# Mutating a nanobody against a Streptomyces protein

The target is a putative ATP/GTP-binding protein from Streptomyces.

Target sequence: MGWGDPLTLTVASNLNGCLSALGAHEEARRQCEEAVRRSRLALGPDDPRTLRAASNLAIFLRRLDDHQAALAVWEDTLLRYRRVLGEDHPDTLHAKRDLVALLRAMGEDDRAHAVAGEPPAGP

Starting nanobody, numbered sequentially along the chain: QVQLVESGGGLVQPGRSLRLSCAASGYPLSKSATAWYRQAPGKQRELVASITSLGRTDYADSVKGRFTISRDNGKNTVYLQMNSLKPEDTAVYYCNVGASAYWGQGTQVTVSS

Predicted complex (target, then binder):
Amino acid sequence: MGWGDPLTLTVASNLNGCLSALGAHEEARRQCEEAVRRSRLALGPDDPRTLRAASNLAIFLRRLDDHQAALAVWEDTLLRYRRVLGEDHPDTLHAKRDLVALLRAMGEDDRAHAVAGEPPAGP
Amino acid sequence: QVQLVESGGGLVQPGRSLRLSCAASGYPLSKSATAWYRQAPGKQRELVASITSLGRTDYADSVKGRFTISRDNGKNTVYLQMNSLKPEDTAVYYCNVGASAYWGQGTQVTVSS
Repeated sequence: MGWGDPLTLTVASNLNGCLSALGAHEEARRQCEEAVRRSRLALGPDDPRTLRAASNLAIFLRRLDDHQAALAVWEDTLLRYRRVLGEDHPDTLHAKRDLVALLRAMGEDDRAHAVAGEPPAGP
Repeated sequence: QVQLVESGGGLVQPGRSLRLSCAASGYPLSKSATAWYRQAPGKQRELVASITSLGRTDYADSVKGRFTISRDNGKNTVYLQMNSLKPEDTAVYYCNVGASAYWGQGTQVTVSS
């Protein structure tokens, strides 16, 4: 079974970039979803390669304007990055910035503020 | 004003159970991930359990099989059922919604004879 190994998952991620460039967005979505499912089974939900696959899926979901699906993936991914790598790790900080950017694109400025860690305006 | 209110803590004997509640204002729990963290004196806050908006759950190894996270969307509330409590579970417990940097006051759980 080769479709769950790390090299196969890396190739699937690169193919998704190519498919998107050719306008095959729905097929690229299916491939990203499958890559995440296979990675979770083969490597576990907290493996950095699984988290990278999830990040790729969220990016693609945002391209398709499926903001709610992208949000669900980014929130889960950030929680796992914090657990595995800690708050200050570059990958955790990158995931945090991506979630904030998504929330701002959705007009969810209060939620974006909460994720970014801005002090409250006060009473 | 965004609020997270944790409740249900207390002093209990080892082996007993508690159920914690996390009520959120301004965050729709049906559309957000929620996680429970705990912080013991002199230690860093640690992730204990999480539930995604789609209902997938995950647990720290130290609590697997003893703790269960669940969500009631009608009440906009997430629960942490804590069974077979140990002195090591003594901590202030916090909930976090939507990966927020905002934290509530927490609820104290003390497990001692």

All structures and outcomes here are computational predictions, untested by experiment.

1. Is P28T/K31R/R56K/A99F likely to harm binding? In the nanobody's CDR1, Pro28 has no stable contact and Lys31 only grazes the target. Arg56 in CDR2 forms a salt bridge with target Asp76, and Ala99 in CDR3 contacts target Leu78 and Arg82. No, the mutant is likely beneficial, and it becomes the parent sequence. Phe99 packs against target Glu75, Leu78, Leu79, Arg82 and Leu99, and Arg31 gains a salt bridge to target Glu108. Lys56 keeps the existing bridge, while Thr28 stays unengaged. Filling a leucine-rich patch and adding a charge pair could both help, though their effects cannot be separated here.

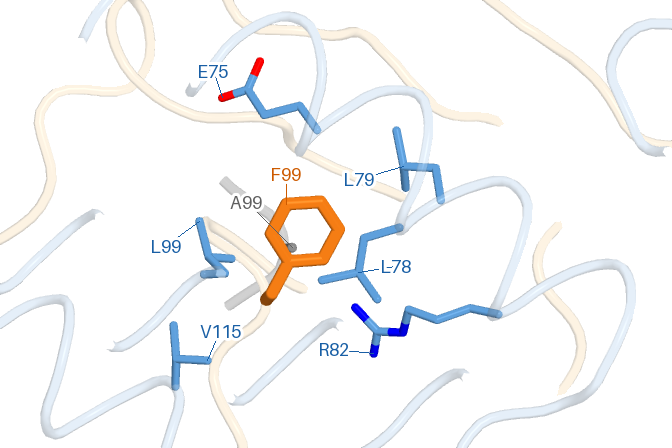
A99F beside target Leu78, Leu79 and Leu99, with the old side chain gray, the new one orange and target residues blue. Dashes in these pictures mark polar contacts in a single prediction; only those that persist from model to model count as bonds in the text.

2. Is F99K, which replaces the ring lying against those three target leucines, a stronger or a weaker binder than the parent sequence? It is predicted to be much weaker, and no reliable binding arrangement emerges. Lysine probably costs both the ring's broad packing surface and the energy needed to hold a charge among hydrophobic side chains.

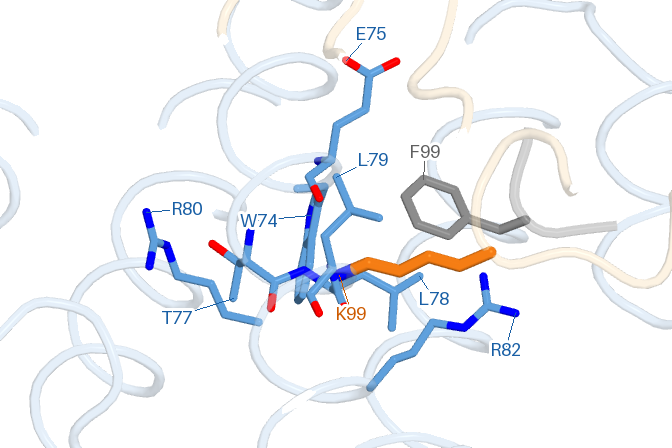
F99K overlaid on the parent's pose, near target Glu75, Leu78, Leu79 and Arg82.

3. Does S50G, which removes a CDR2 side chain resting against target Leu79, gain affinity? Yes, predicted affinity improves, and the mutation joins the parent sequence. Gly50 hardly reaches that leucine, but nanobody Thr52 now packs against target Glu75 and Asp76. The extra room may let CDR2 settle better against the helix.

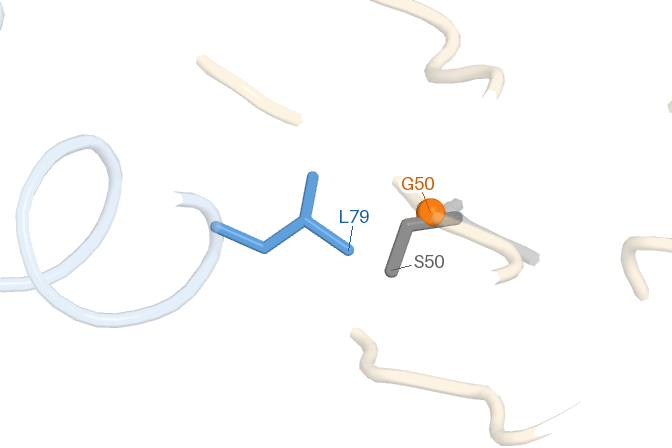
S50G next to target Leu79.

4. Is S53N likely to hurt binding, at a CDR2 serine that hydrogen-bonds to target Glu75 through both backbone and side chain? Yes, it is likely very harmful. Asn53 keeps only the backbone bond. The short serine hydroxyl seems to meet the carboxylate at a distance and angle that the longer amide cannot match.

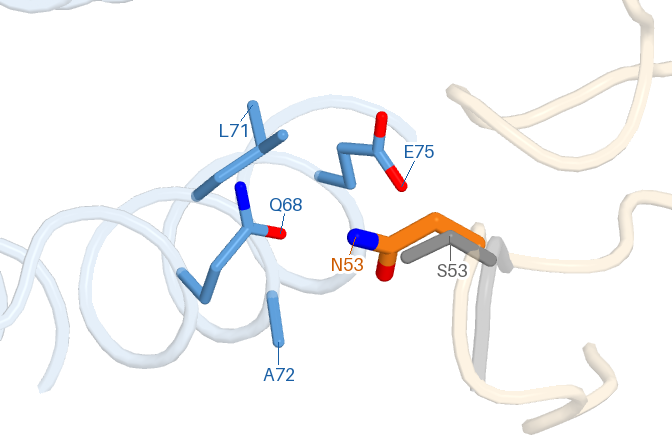
S53N with target Gln68, Leu71, Ala72 and Glu75.

5. Does R31Q/S32Y/A35I/D58G make a stronger binder or a weaker one? Nanobody Arg31 pairs with target Glu108, and Asp58 with target Arg80 and Arg83, while Ser32 and Ala35 make only glancing contact. The prediction is a far weaker binder, with no dependable placement on the target. Lost charge pairing or crowding at two small CDR1 positions could be responsible, but no single mutation can be blamed.

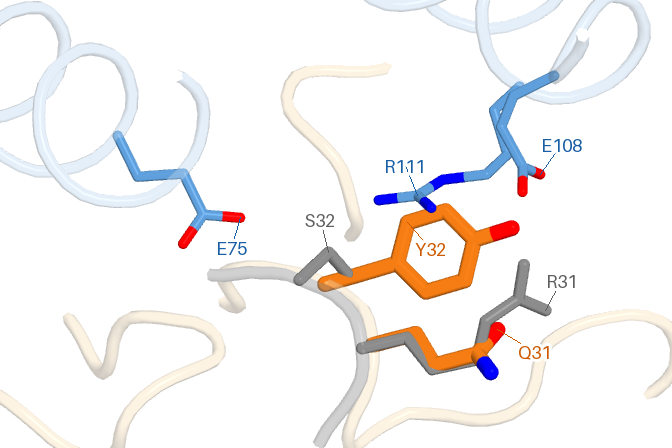
R31Q and S32Y near target Glu75, Glu108 and Arg111.

6. Is G98Y, at a CDR3 glycine that just brushes target Val115, a gain-of-affinity mutation? No, computed affinity falls sharply, and the complex becomes uncertain. There may be no room for a ring here, or the loop may need glycine's flexibility to position its neighbor Phe99.

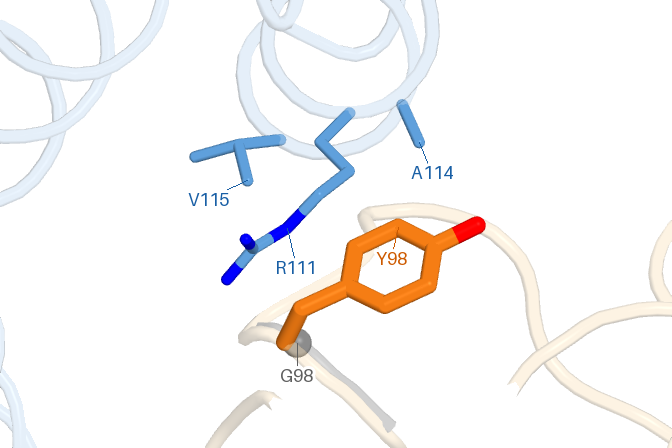
G98Y beside target Arg111, Ala114 and Val115.

7. Is F99L likely to be harmful, given that the ring covers target Glu75, Leu78, Leu79, Arg82 and Leu99? Yes, a large loss is predicted. The new leucine retains these contacts except the one with Glu75. Hydrophobicity alone therefore seems insufficient, and the site probably rewards the size and flat shape of phenylalanine.

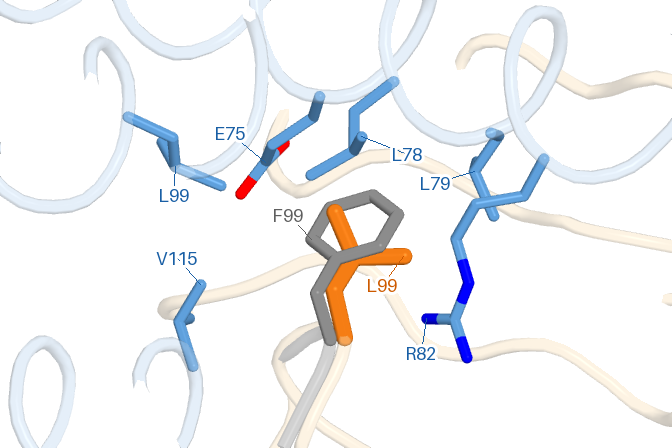
F99L among target Glu75, Leu78, Leu79, Arg82 and Leu99.

8. Which better describes S32T/L54I/F99H/A101G, stronger or weaker than the parent sequence? Besides Phe99 in its leucine patch, this changes the lightly engaged Ser32, Leu54 against target Ala72, and Ala101, whose backbone bonds to that of target Ala114. The mutant is predicted to be weaker. His99 still meets the leucines and hydrogen-bonds to target Arg82 and the Glu75 backbone, while Thr32 and Gly101 behave much as their predecessors do. Ile54 loses its contact, however, and nanobody Tyr27 loses a hydrogen bond to target Arg111. The new polar bonds may not repay those losses.

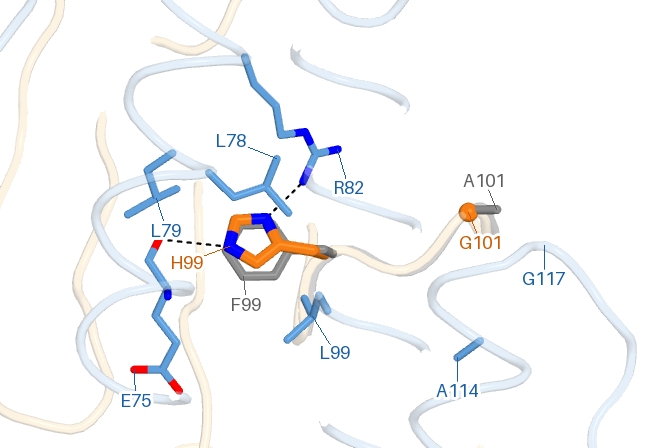
F99H and A101G with target Glu75, Leu78, Arg82 and Ala114.

9. Does A33I raise affinity, at a CDR1 alanine that sits against target Glu75 and bonds to it through the backbone? No, modelled affinity drops steeply. Ile33 keeps both interactions and also reaches target Leu79, so the contacts do not explain the loss. A branched side chain may strain a close fit.

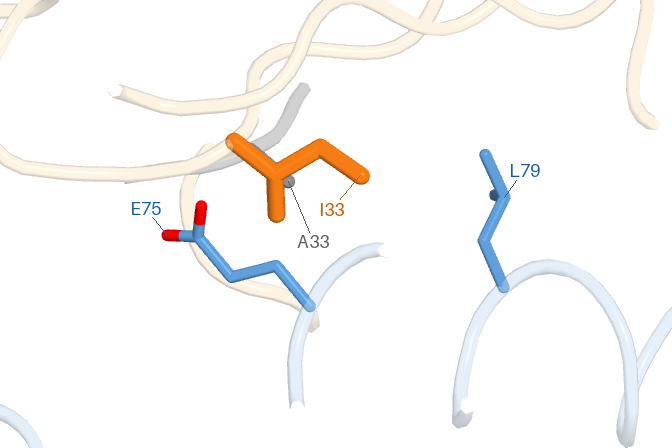
A33I next to target Glu75 and Leu79.

10. Is G50S/K56Y/S100G/A101L likely to damage binding? Nanobody Gly50 and Ser100 touch the target lightly, Lys56 forms a salt bridge with target Asp76, and Ala101 makes its backbone bond to target Ala114. Yes, it is likely very damaging. Tyr56 and Leu101 offer only packing in place of those polar links, and the nanobody shifts, separating its Tyr37 and Phe99 from target Arg82. Losing these anchors probably contributes, as may undoing the helpful S50G.

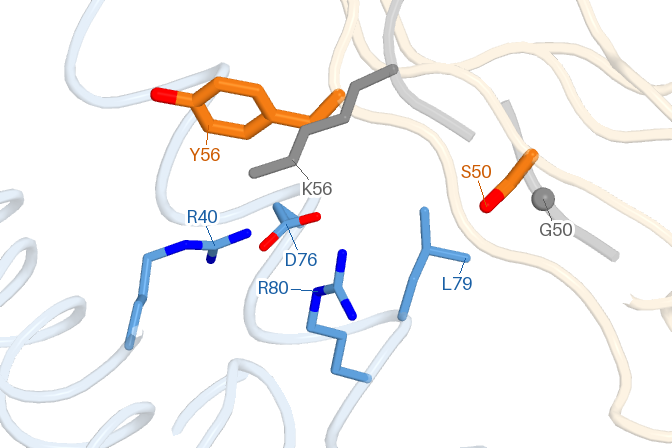
K56Y and G50S near target Arg40, Asp76, Leu79 and Arg80.

11. Should S32F/I51K/Y59W/Y102R bind more strongly or more weakly? Nanobody Ser32, Ile51 and Tyr59 only skim the target, whereas Tyr102 lies against target Ala114 and Gly117 and bonds to the Glu118 backbone. It is expected to bind far more weakly. Arg102 makes little contact, and the nanobody moves, breaking the hydrogen bonds from its Tyr27 and Ala101. New packing by Phe32 apparently cannot compensate. A charge at nanobody position 51, which usually faces the core, may add to the trouble.

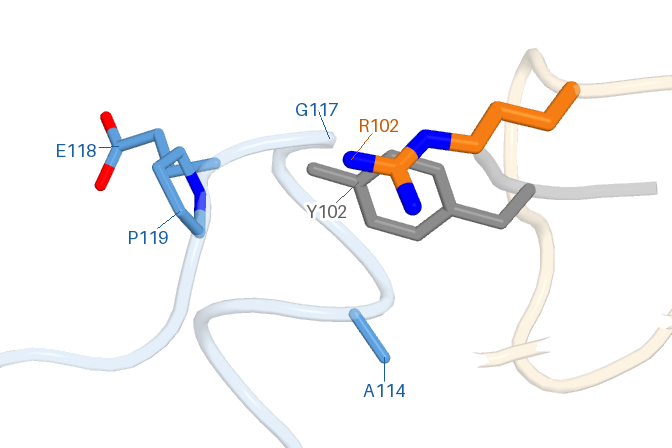
Y102R beside target Ala114, Gly117, Glu118 and Pro119.

12. Is D58S, at the CDR2 aspartate that forms salt bridges with target Arg80 and Arg83, a gain-of-affinity mutation? Yes, predicted affinity improves, and the parent sequence now carries it. Ser58 makes only faint contact, while nanobody Phe99 gains target Val115 and Tyr102 loses its packing against target Ala114. These changes do not clearly explain the gain. Exposed salt bridges often contribute little because water competes for the charges, and releasing these may let the ring seat better.

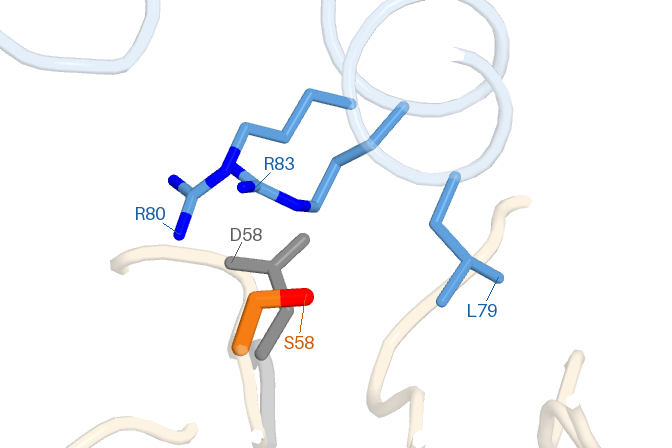
D58S with target Leu79, Arg80 and Arg83.

13. Is Y59G likely to be harmful, now that this nanobody tyrosine bonds through its backbone to target Arg83? No, it is likely neutral, and the parent sequence keeps Tyr59. Glycine makes the same bond, which suggests that the ring adds little to the interface.

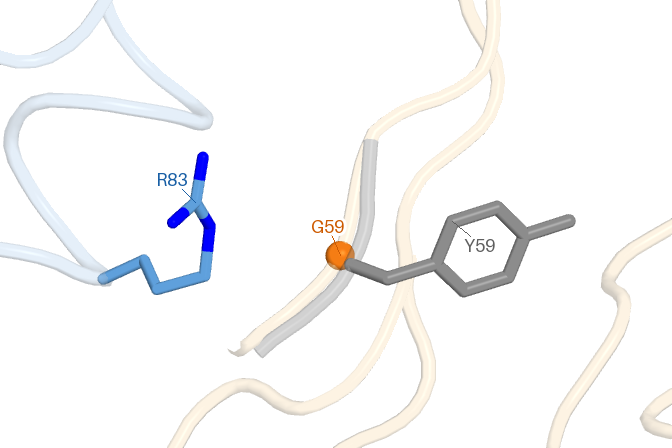
Y59G next to target Arg83.

14. Does T52Y strengthen or weaken binding, at the CDR2 threonine nestled against target Glu75 and Asp76? Predicted binding is much weaker. Tyr52 hydrogen-bonds to target Asp76 and reaches Leu79, but no longer packs against Glu75. Nanobody Lys56 and Phe99 also lose packing against target Asp76 and Val115, respectively. The bulky ring probably makes its contacts at the expense of the wider fit.

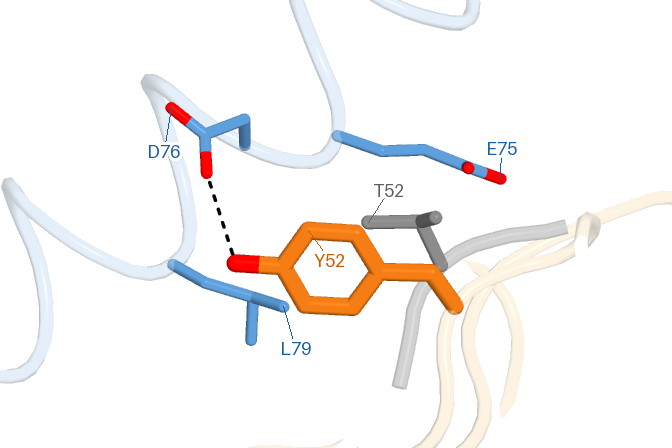
T52Y among target Glu75, Asp76 and Leu79.

15. Does T57Y, at a CDR2 threonine that only grazes target Arg80, improve affinity? No, it reduces computed affinity. Tyr57 is just as marginal a contact. Elsewhere, nanobody Tyr37 loses a hydrogen bond to target Glu87, while nanobody Ser32 and Ser58 gain bonds. This mixed picture offers no clear cause.

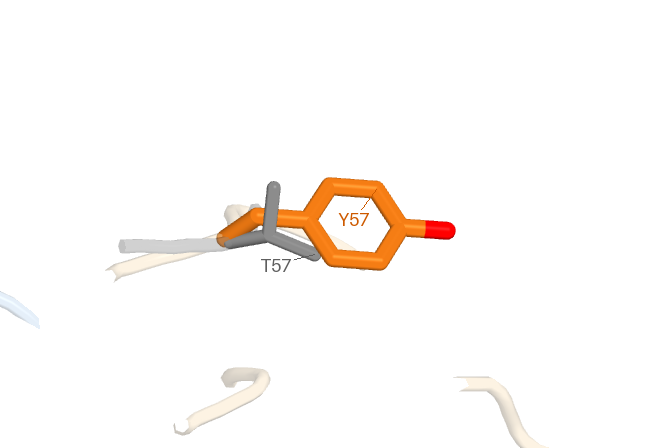
T57Y, with no target residue near enough to draw.

16. Is S32Q/G98S/F99Y/S100L likely to impair binding? Nanobody Phe99 fills the leucine patch, Ser32 brushes target Glu75 and Arg111, and Gly98 and Ser100 skim target Val115. Yes, the predicted harm is severe, and no convincing complex forms. A tyrosine hydroxyl may be unwelcome in the hydrophobic patch, though changing both its neighbors could also distort CDR3.

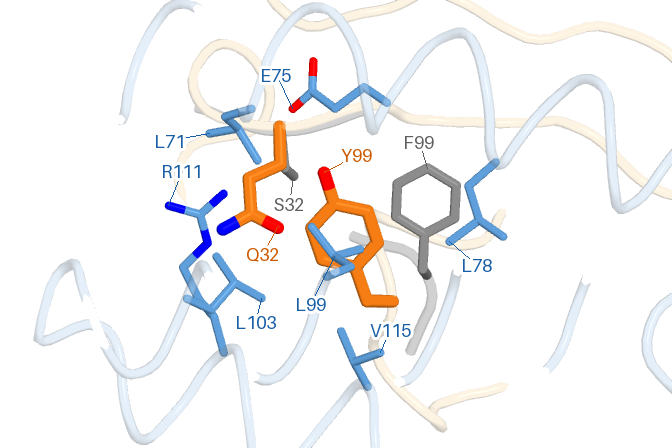
F99Y and S32Q overlaid on the parent's pose, near target Glu75, Leu78, Leu99 and Arg111.

17. Is Y27I/S58P/Y59F/F99Y a stronger or a weaker binder than the parent sequence? Along with Phe99 among the target leucines, it changes Tyr27, which packs against and bonds to target Arg111, and Ser58 and Tyr59 beside target Arg83. It is predicted to be far weaker, with no trustworthy pose. Tyr99 is again a suspect, but so are the loss of Tyr27 and a proline constraining the CDR2 backbone.

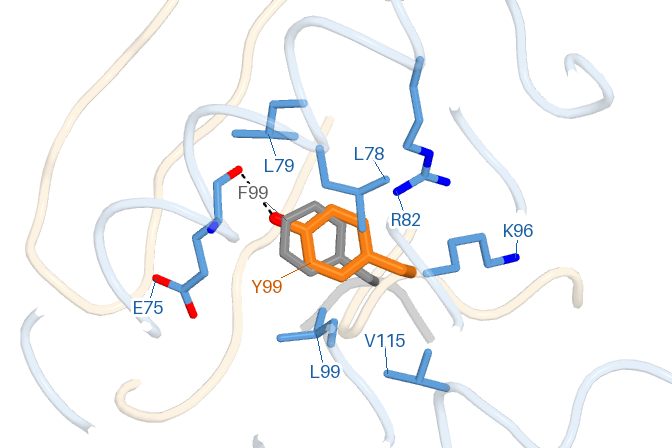
F99Y with target Leu78, Leu79, Arg82, Leu99 and Val115.

18. Does T52N/S53R/Y59K/F99W gain affinity? Nanobody Thr52 and Ser53 hold target Glu75, Tyr59 bonds to target Arg83, and Phe99 covers the hydrophobic patch. No, expected affinity is greatly reduced, and the nanobody cannot be placed with confidence. Tryptophan may be too large, and arginine is unlikely to reproduce serine's short hydrogen bond, but the individual effects are unresolved.

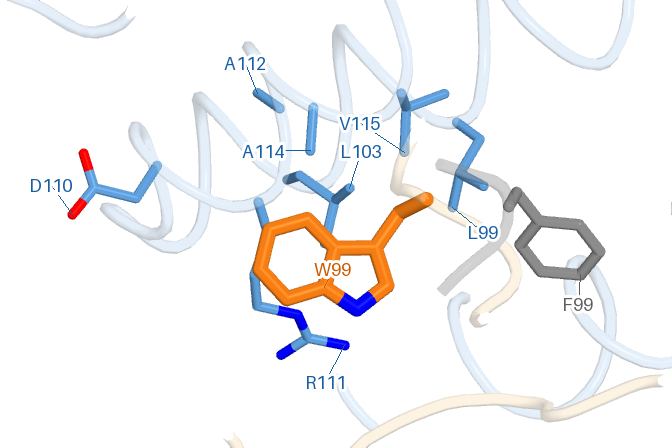
F99W overlaid on the parent's pose, near target Leu99, Leu103, Arg111 and Val115.

The best design is mutant 12, which carries P28T/K31R/S50G/R56K/D58S/A99F. It is predicted to bind far better than the starting nanobody, and its interface is modelled with confidence.

Final sequence: QVQLVESGGGLVQPGRSLRLSCAASGYTLSRSATAWYRQAPGKQRELVAGITSLGKTSYADSVKGRFTISRDNGKNTVYLQMNSLKPEDTAVYYCNVGFSAYWGQGTQVTVSS

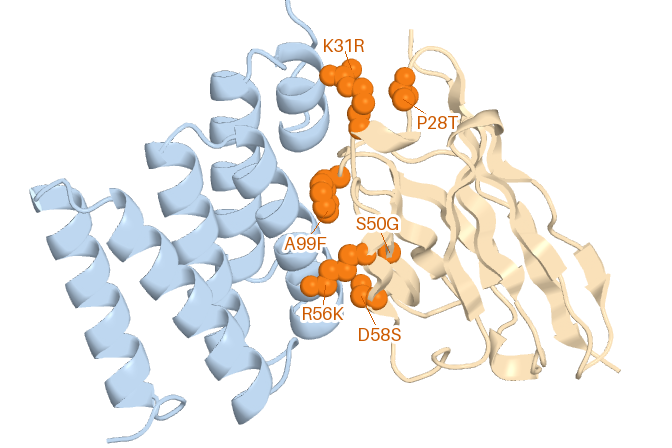
The whole final complex, with the target pale blue, the nanobody pale orange and side chains that differ from the start as orange spheres.

The predictions favor a phenylalanine at nanobody position 99, set against target Leu78, Leu79, Leu99 and Val115 and flanked by target Glu75 and Arg82. Leucine and lysine each do much worse there, while histidine, tyrosine and tryptophan appear only in unsuccessful combinations. They also favor compact nanobody residues along the helix bearing target Glu75 and Leu79: Ala33, Gly50, Thr52 and Ser53 with its hydrogen-bonding hydroxyl. At nanobody position 58, serine is preferred to aspartate despite the nearby target arginines.

Around this center, the favored design pairs nanobody Arg31 with target Glu108 and Lys56 with target Asp76. Its Tyr27, Tyr37, Ala101 and Tyr102 hydrogen-bond to target Arg111, Arg82, Ala114 and Glu118, respectively, although none of these outer positions is tested alone. The predictions argue against extra bulk at nanobody positions 33, 52, 53, 57 and 98, even where a larger side chain would add a contact.